# Redesigning an antibody against an OHCU decarboxylase domain

Our target was an oxo-4-hydroxy-4-carboxy-5-ureidoimidazoline (OHCU) decarboxylase domain-containing protein from Mycobacteriales.

Here is its sequence: MVMHKGIGLERFNSLPRTRAIHALYSCCCSVTWAEKVADGRPYPDRAALLKAAEVELPALSEADRDRLFDSFVRQEFTERTTELLTRLTRERINRLLGPSDGYPEY

And here is the starting antibody Fv, with each chain numbered sequentially: VH: EVQLVQSGAEVKKPGASVKVSCKASGYTFTNSVFHWVRQAPGQGLEWIGGIDPDLNLTVYRRKFQGRVTMTADTSTSTVYMELSSLRSEDTAVYYCARYSIDSPTLVWGQGTLVTVSS VL: DVQVTQSPSSLSASVGDRVTITCRSSQSLSSEFIPDPLSWYLHKPGKAPQLLIYEASTRASGVPDRFSGSGSGTDFTLTISSLQPEDFATYYCMQNELMKWTFGQGTKVEIK

Structure prediction before any mutation:
């Protein structure tokens, strides 16, 4: 099985719900957050997706926030602020989408 | 397009401090993280720390905690790295690098030689 | 903390040779949907590091086709298909998180 990374917005919008939730869980380790963002599809542009994702981050439970920061196991954080969480999640979403059209497939 | 221009070479005595600047030409600091890396003679590249100017957030490698301070001046589009209590092993070329969060790209400064000698 | 280890630490090669450098992360960098945050750099004395490959396999703008990156998870490879005179340098892999970078110890490629 060959998985293509950087799938693009159009393809993200077209994923089956379960797959979209799984993709979003890779960006932020919260099923509740992933469901809310997935159910807001289709997004008209990248900015709309990023805004929807950001709006839902303050509602994360303490356990979900800790789980997300722990998922960045390669980093040490002395502050676990919502602003930092937003930056990290935004960066992961940008990498999930990749270039506007995603990467070529072969 | 984006260029990072660092301050000139420095010669310092042990125990002194050095402050290296890194100016981004024609650029604002939105959605960027600036990193500092050094290379001592005969050694590999060593990450020192990073700064997110929008959040005023710094992360320093533990080895440098307590001796390094990174700051940013958004009005001049400049980031700074100050290293105190210098020793001879701090002799190195110091580089800044800018990572763009929204358009994952990386740009390096030209490097600044800091020499610590008695 | 994640550790990143390169192999070999040095090698000798001739112009035209195929060169392979490996990089191993102490923890898996893999995700199903998000590219592995592993980069490759070329560094020559007196010059800034030059980005060659990012996200494990994506060639940076202006980098010649002879450079390619592959691998995922814990094992990554930089390949130079036909070594050129300007390619004698030290090469670094680097795991990059947004706020923390980890360099491998470097691989010096020397002329034979």
């Amino acid at each position: 099985m060959v998985m293509h990374k950087g799938i693009g917005l159009e393809r993200f919008n077209s994923l089956p719900r379960t797959r979209a939730i799984h993709a979003l869980y890779s960006c932020c380790c919260s099923v509740t957050w992933a469901e809310k963002v997935a159910d807001g599809r289709p997004y008209p542009d990248r900015a709309a997706l990023l805004k929807a994702a950001e709006v839902e981050l303050p509602a994360l439970s303490e356990a979900d926030r800790d789980r997300l920061f722990d998922s960045f196991v390669r980093q040490e954080f002395t502050e676990r602020t919502t602003e930092l969480l937003t930056r990290l999640t935004r960066e992961r979403i940008n990498r999930l989408l990749g270039p506007s059209d995603g990467y070529p497939e072969y | 397009e984006v260029q990072l221009v660092q301050s000139g070479a420095e010669v310092k005595k042990p125990g002194a401090s050095v402050k290296v600047s890194c100016k981004a030409s024609g650029y604002t600091f939105t959605n960027s993280v600036f990193h500092w890396v050094r290379q001592a003679p005969g050694q590999g590249l060593e990450w020192i720390g990073g700064i997110d100017p929008d959040l005023n957030l710094t992360v320093y490698r533990r080895k440098f905690q307590g001796r390094v301070t990174m700051t940013a001046d958004t009005s001049t589009s400049t980031v700074y790295m100050e290293l105190s209590s210098l020793r001879s092993e701090d002799t190195a070329v110091y580089y800044c690098a800018r990572y763009s969060i929204d358009s994952p790209t990386l740009v390096w400064g030209q490097g600044t030689l800091v020499t610590v000698s008695s | 903390d994640v550790q990143v280890t390169q192999s070999p630490s040095s090698l000798s090669a001739s112009v035209g040779d195929r060169v392979t450098i490996t990089c191993r992360s102490s923890q898996s960098l893999s995700s199903e949907f998000i590219p592995d945050p592993l980069s490759w750099y070329l560094h020559k004395p007196g010059k800034a590091p030059q980005l060659l490959i990012y996200e494990a396999s994506t060639r940076a703008s202006g980098v010649p086709d002879r450079f390619s990156g592959s691998g995922s998870g814990t094992d990554f490879t930089l390949t130079i298909s036909s070594l050129q005179p300007e390619d004698f340098a030290t090469y670094y892999c680097m795991q990059n998180e947004l706020m923390k970078w980890t360099f491998g110890q470097g691989t010096k490629v020397e002329i034979k």

All structures and binding changes were predicted by computer, not measured at the bench.

## 1. Light-chain L98N

We began in CDR-L3 with light-chain L98N, which was predicted to bind more tightly and became the reference, the design on which we built next. Leucine had rested against target R87, L88 and E91. In a shifted pose, asparagine kept L88 and met target V73 and F77. The benefit may have come from that repositioning as much as from the polar side chain.

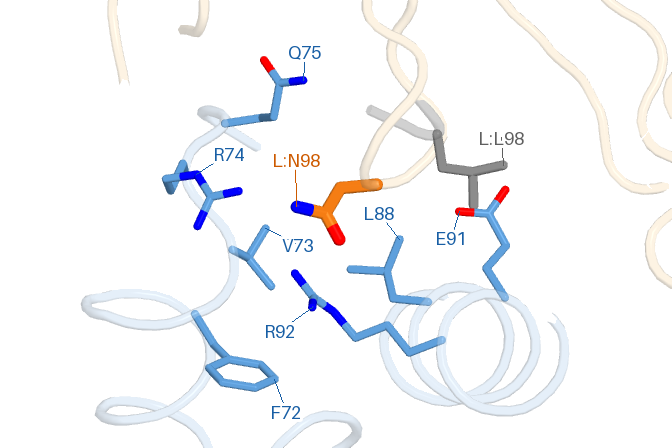
Light-chain L98N near target V73, L88 and E91, with the old side chain gray, the new one orange and target residues blue. Here and below, any dashes link polar atoms that lie close in one sampled model; the discussion ignores those that don't recur across predictions.

## 2. Light-chain K100G

Light-chain K100G was expected to hurt, so the reference stood. Lysine had lain against target Q75 and F77 and hydrogen-bonded to the backbone of E76. Glycine only grazed target F72, the pose moved, and light-chain E97 lost its salt bridge to target R74. The long side chain probably braced this edge of the interface.

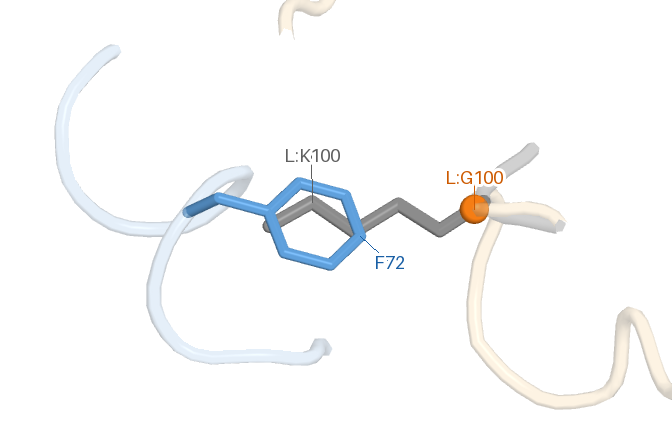
Light-chain K100G beside target F72, with the old binder laid onto the new pose.

## 3. Light-chain K100A

Light-chain K100A was predicted to bind more weakly and was dropped. Alanine touched target F72 in a shifted pose but replaced none of lysine's contacts. That suggests glycine's flexibility was not the whole problem: both small residues lacked lysine's reach and its hydrogen-bonding tip.

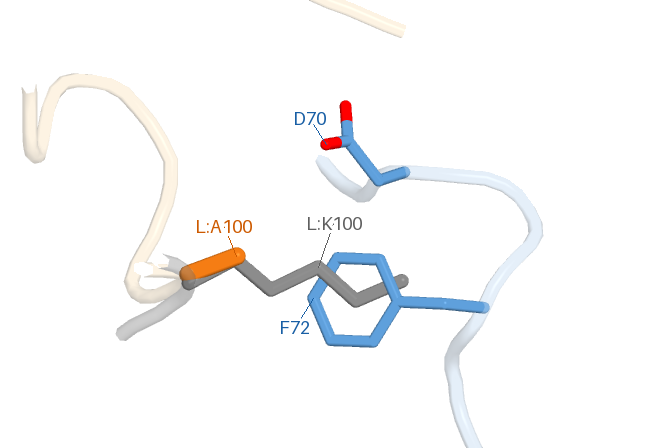
Light-chain K100A near target D70 and F72, with the old binder laid onto the new pose.

## 4. Light-chain I34L

In CDR-L1, light-chain I34L was computed to be favorable and joined the reference. Leucine kept isoleucine's contacts with target R92, R95 and L96 and added S26, while neighboring light-chain P35 gained a backbone hydrogen bond to target R95. Some CDR-L3 polar contacts were lost. These side chains are isomers, so shape, rather than size, probably made the difference.

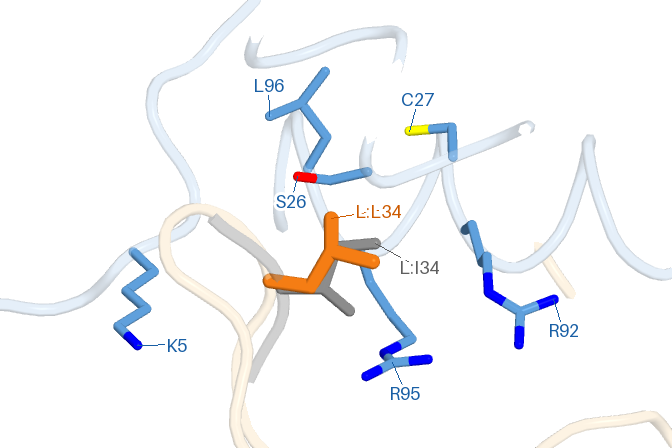
Light-chain I34L among target S26, R92, R95 and L96.

## 5. Light-chain M99R

Light-chain M99R was predicted to be damaging, and methionine stayed. It had only brushed target R87, L88 and E91. Arginine formed a salt bridge with E91 but also brought its positive charge close to R87. The pose shifted, and heavy-chain V33 and L57 lost contact with that same target arginine. Repulsion may have outweighed the new bridge.

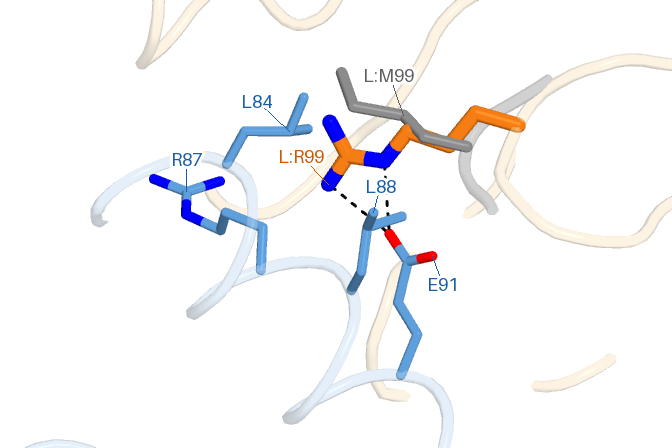
Light-chain M99R beside target R87, L88 and E91.

## 6. Light-chain P35Q

The next variant, light-chain P35Q, was computed to be unfavorable and was set aside. Glutamine retained the contact with target K5 and the backbone hydrogen bond to target R95, but traded packing against R95 for target Y103. Proline's ring may have both fitted the arginine and held the loop in shape.

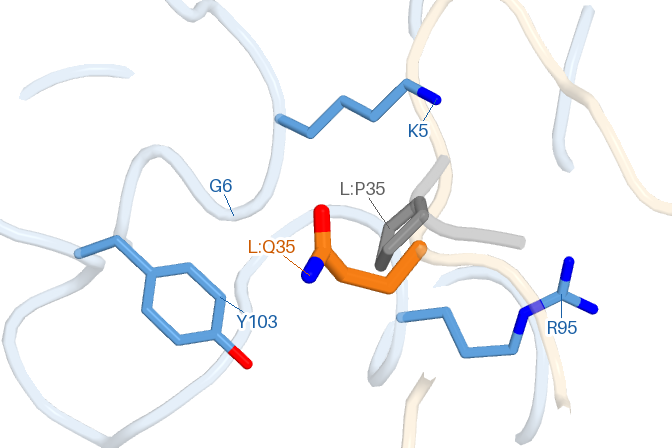
Light-chain P35Q with target K5, R95 and Y103.

## 7. Light-chain L34H

With light-chain L34H, binding was predicted to be far weaker, and the reference kept leucine. Of leucine's partners, target S26, R92, R95 and L96, histidine retained only R95, and the pose changed. A flat, polar ring apparently could not stand in for a branched hydrocarbon here.

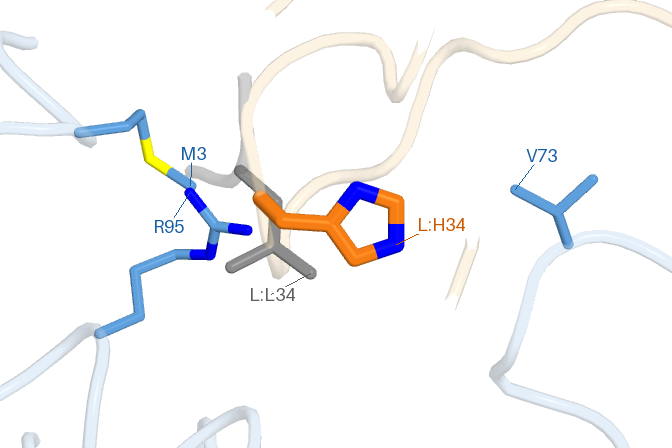
Light-chain L34H near target M3, V73 and R95, with the old binder laid onto the new pose.

## 8. Light-chain L34E

Light-chain L34E was expected to hurt badly and was discarded. The antibody could not be placed reliably, so we have no new contacts to read. You might think an acid would suit target R92 and R95, but arginine also has a hydrocarbon stem. Together with target L96, those stems probably favored a nonpolar partner.

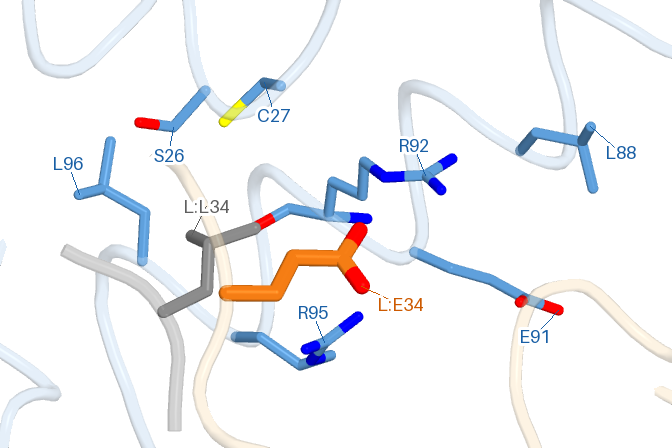
Light-chain L34E laid onto the earlier design's pose, near target S26, R92, R95 and L96.

## 9. Heavy-chain V59Y + light-chain F33Y

Heavy-chain V59Y + light-chain F33Y was predicted to bind more weakly, and neither substitution was kept. Heavy-chain Y59 lost valine's contact with target F77. Light-chain Y33 stayed against target H22, A23 and L96, and hydrogen-bonded to R19 where phenylalanine had packed against it. Losing F77 is a plausible cause, but this variant did not separate the two substitutions.

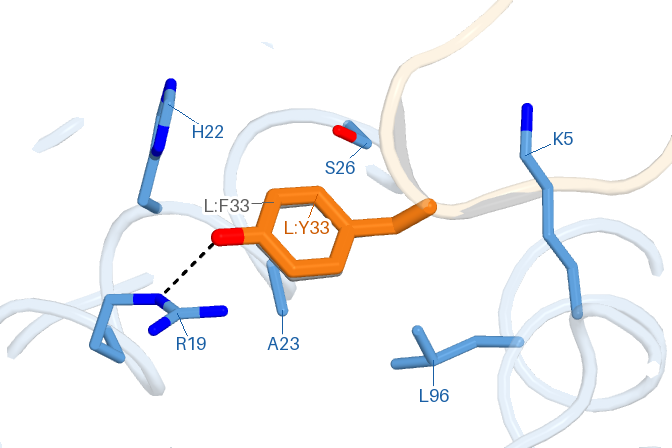
Light-chain F33Y among target R19, H22, A23 and L96.

## 10. Heavy-chain T105R + L106A

In CDR-H3, heavy-chain T105R + L106A was predicted to be advantageous and gave us a new reference. Neither original residue had a persistent target contact. Afterward, arginine just reached target P99, and alanine still had no steady partner. Elsewhere, heavy-chain D102 gained a hydrogen bond to target S100, heavy-chain L55 met target R90, and light-chain T58 met target P104. The effect was probably indirect, and we cannot assign it to either substitution.

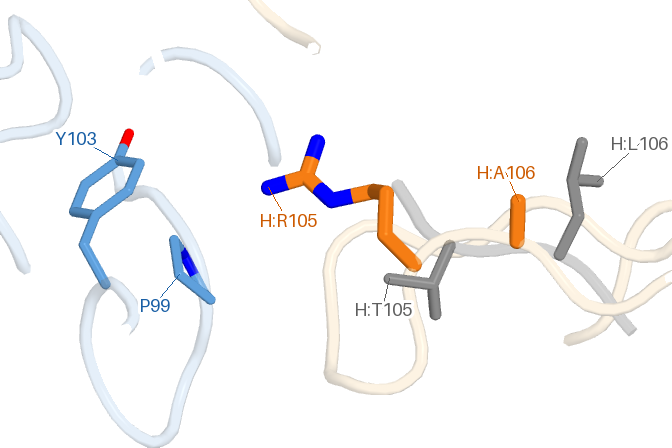
Heavy-chain T105R + L106A with target P99 and Y103.

## 11. Light-chain T58N + N98L

Light-chain T58N + N98L was computed to be strongly unfavorable, leaving the reference unchanged. Threonine had hydrogen-bonded to target H4 and nestled against H4, Y103 and P104, whereas its replacement only skimmed Y103 and Y106. Restoring leucine at light-chain 98 added packing on target F72, Q75 and F77 but removed the hydrogen bonds asparagine by then made to target R92 and the V73 backbone. Lost hydrogen bonds at either position could have contributed.

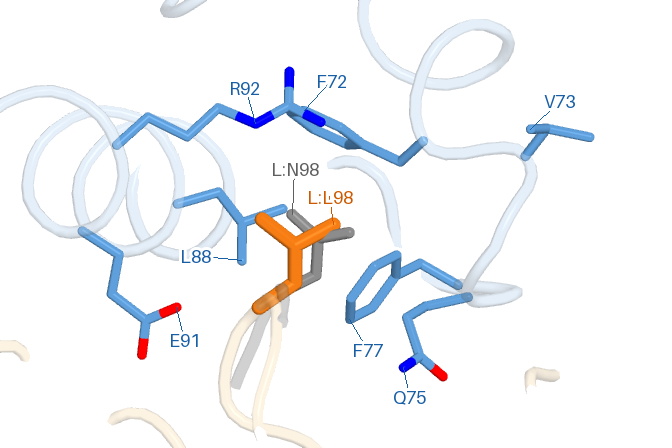
Light-chain N98L among target V73, F77, L88 and R92.

## 12. Light-chain F33W + Y54L

Light-chain F33W + Y54L was predicted to be tolerated, with essentially no change, so the reference stayed. Tryptophan kept phenylalanine's contacts with target H22, A23, S26 and L96 and extended to L15 and R19. Leucine gave up tyrosine's faint contact with target Y103 and P104. From this variant alone, we could not tell whether both substitutions were neutral or their effects canceled.

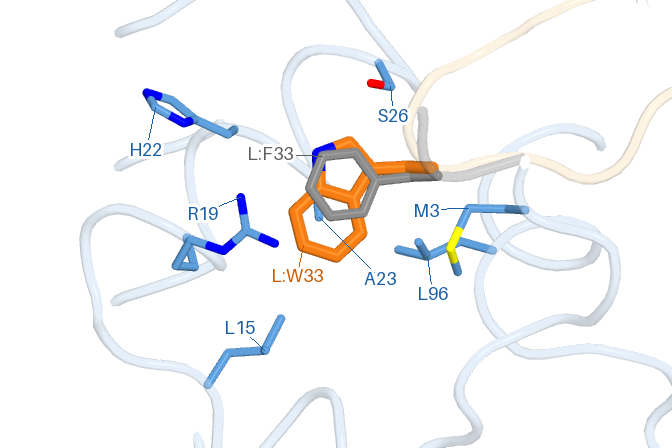
Light-chain F33W with target L15, R19, H22 and L96.

## 13. Heavy-chain D54Y

In CDR-H2, heavy-chain D54Y was expected to hurt and was not carried forward. Aspartate had only grazed target R90, and tyrosine found no lasting partner. Nearby, heavy-chain L55 and L57 lost contact with target R90 and E83, respectively. The small acid may have helped position this loop beside a positively charged patch.

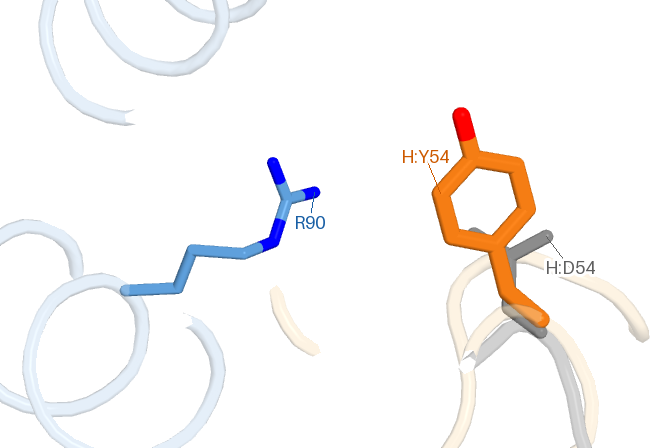
Heavy-chain D54Y near target R90.

## 14. Heavy-chain D102Y

Heavy-chain D102Y was predicted to be severely damaging, so aspartate remained. It had hydrogen-bonded to target S100, while tyrosine leaned on target P104 in an altered pose. Light-chain E55 also lost its hydrogen bond to target Y103. Replacing a compact polar anchor with a bulky ring seems to have disturbed both chains.

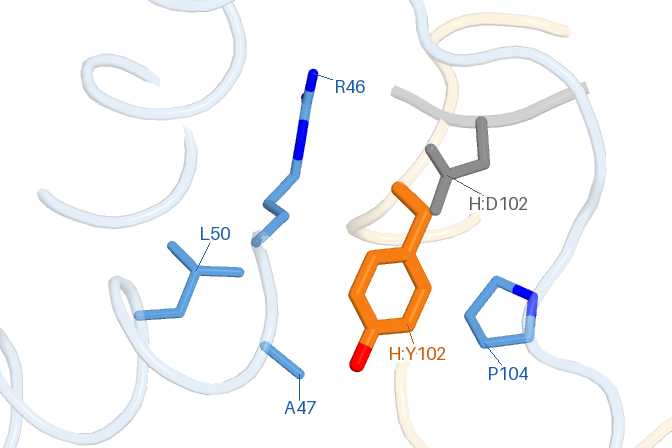
Heavy-chain D102Y near target R46, L50 and P104, with the old binder laid onto the new pose.

## 15. Light-chain L34A + M99K

For light-chain L34A + M99K, the prediction was much weaker binding, and both were dropped. No dependable pose emerged. Alanine was probably too short to fill leucine's place among target S26, R92, R95 and L96. Lysine replaced a methionine whose backbone had hydrogen-bonded to target E91, and it may have repelled target R87. We could not apportion the loss.

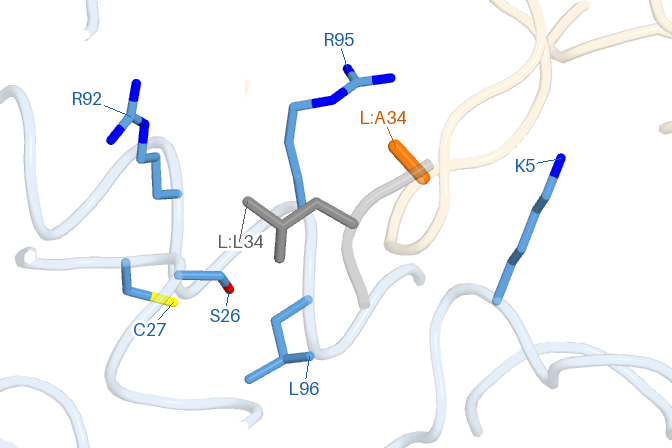
Light-chain L34A with target S26, R92, R95 and L96.

## 16. Heavy-chain D52R

Heavy-chain D52R was computed to be highly unfavorable, and the reference held. Aspartate had formed a salt bridge with target R87. The variant's placement was too uncertain to interpret, but reversing the charge presumably turned attraction into repulsion while adding bulk.

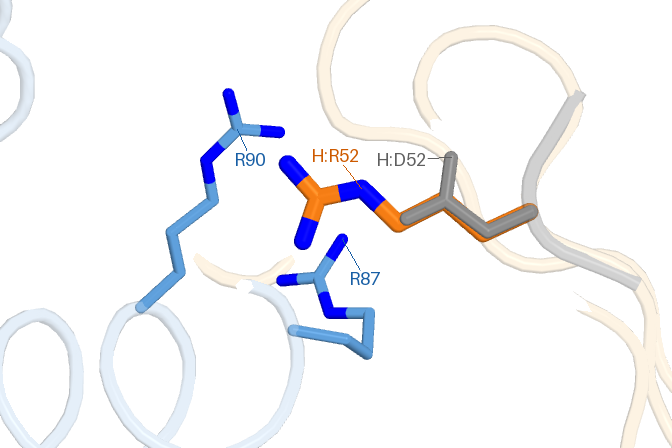
Heavy-chain D52R laid onto the earlier design's pose, beside target R87 and R90.

## 17. Light-chain F33W

Light-chain F33W on its own was expected to help and entered the reference. The larger ring again added target L15 and R19 while keeping H22, A23, S26 and L96, probably covering this helical surface more fully. Now recall variant 12, made from the same reference. The comparison suggests that light-chain Y54L had offset tryptophan's benefit.

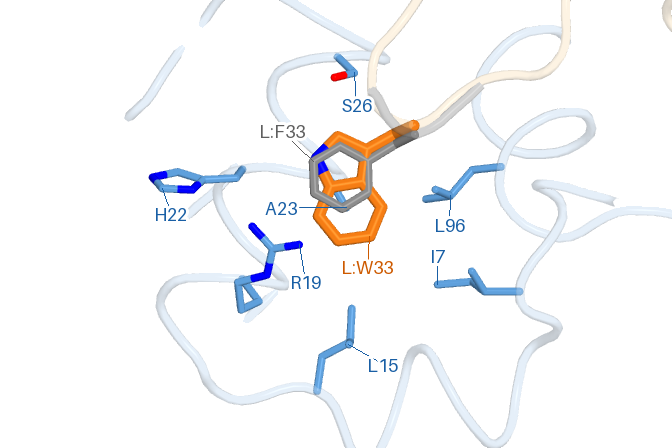
Light-chain F33W among target L15, R19, H22, A23, S26 and L96.

## 18. Heavy-chain R105W

Heavy-chain R105W was predicted to bind far more weakly, so arginine was retained. Tryptophan settled against target P99, which arginine had scarcely reached. However, light-chain N98 lost its packing on target V73 and its hydrogen bonds to the V73 backbone and target R92. Those losses may explain the result, though the contacts did not show how the substitution caused them.

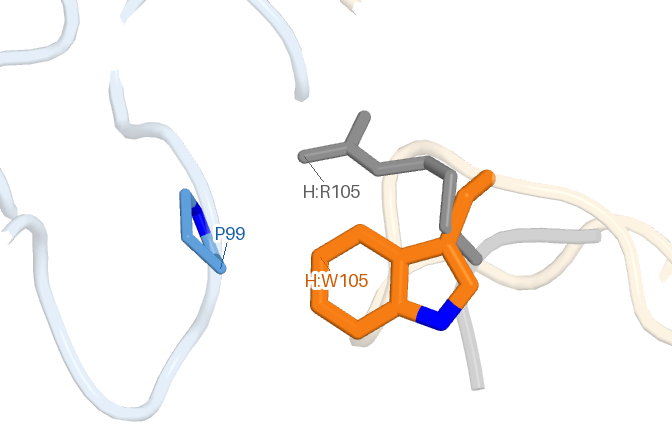
Heavy-chain R105W beside target P99.

## What this target wants from a binder

The best design was variant 17, carrying light-chain F33W + I34L + L98N and heavy-chain T105R + L106A. It was predicted to bind far more tightly than the starting antibody, with a confidently modelled interface.

Here is its sequence: VH: EVQLVQSGAEVKKPGASVKVSCKASGYTFTNSVFHWVRQAPGQGLEWIGGIDPDLNLTVYRRKFQGRVTMTADTSTSTVYMELSSLRSEDTAVYYCARYSIDSPRAVWGQGTLVTVSS VL: DVQVTQSPSSLSASVGDRVTITCRSSQSLSSEWLPDPLSWYLHKPGKAPQLLIYEASTRASGVPDRFSGSGSGTDFTLTISSLQPEDFATYYCMQNENMKWTFGQGTKVEIK

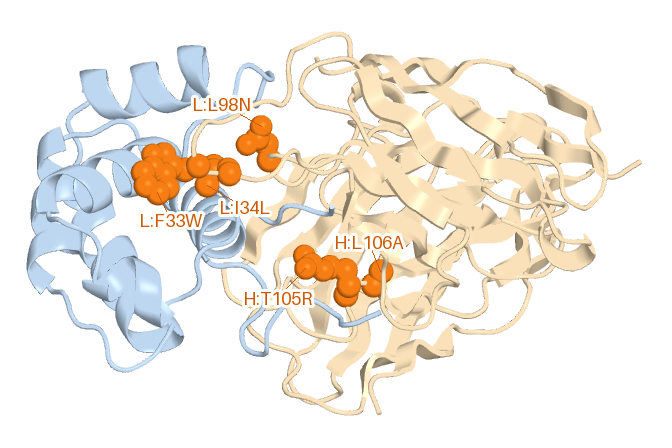
The whole final complex, with the target pale blue, the binder pale orange and side chains that differ from the start as orange spheres.

So what should you take away? In CDR-L1, the predictions favored well-fitted nonpolar side chains: tryptophan at light-chain 33 against the target surface around R19, H22 and A23, leucine at 34 against target S26, R92, R95 and L96, and proline at 35 against target R95. In CDR-L3, they favored hydrogen bonding, with light-chain N98 reaching target V73 and R92, and the long light-chain K100 reaching the backbone of target E76.

On the heavy chain, they favored small acids: D52 opposite target R87, D54 near target R90, and D102 at target S100. Heavy-chain R105 and A106 were favored as a pair. Evidence for keeping heavy-chain V59 and light-chain Y54 and T58 came only from combined substitutions.

The predictions argued against polar or charged residues at light-chain 34, short ones at light-chain 100, positive charge near target R87, and bulky aromatics at heavy-chain 54, 102 or 105. They favored a larger ring at light-chain 33, where it extended the existing packing and left most of the surrounding interface intact.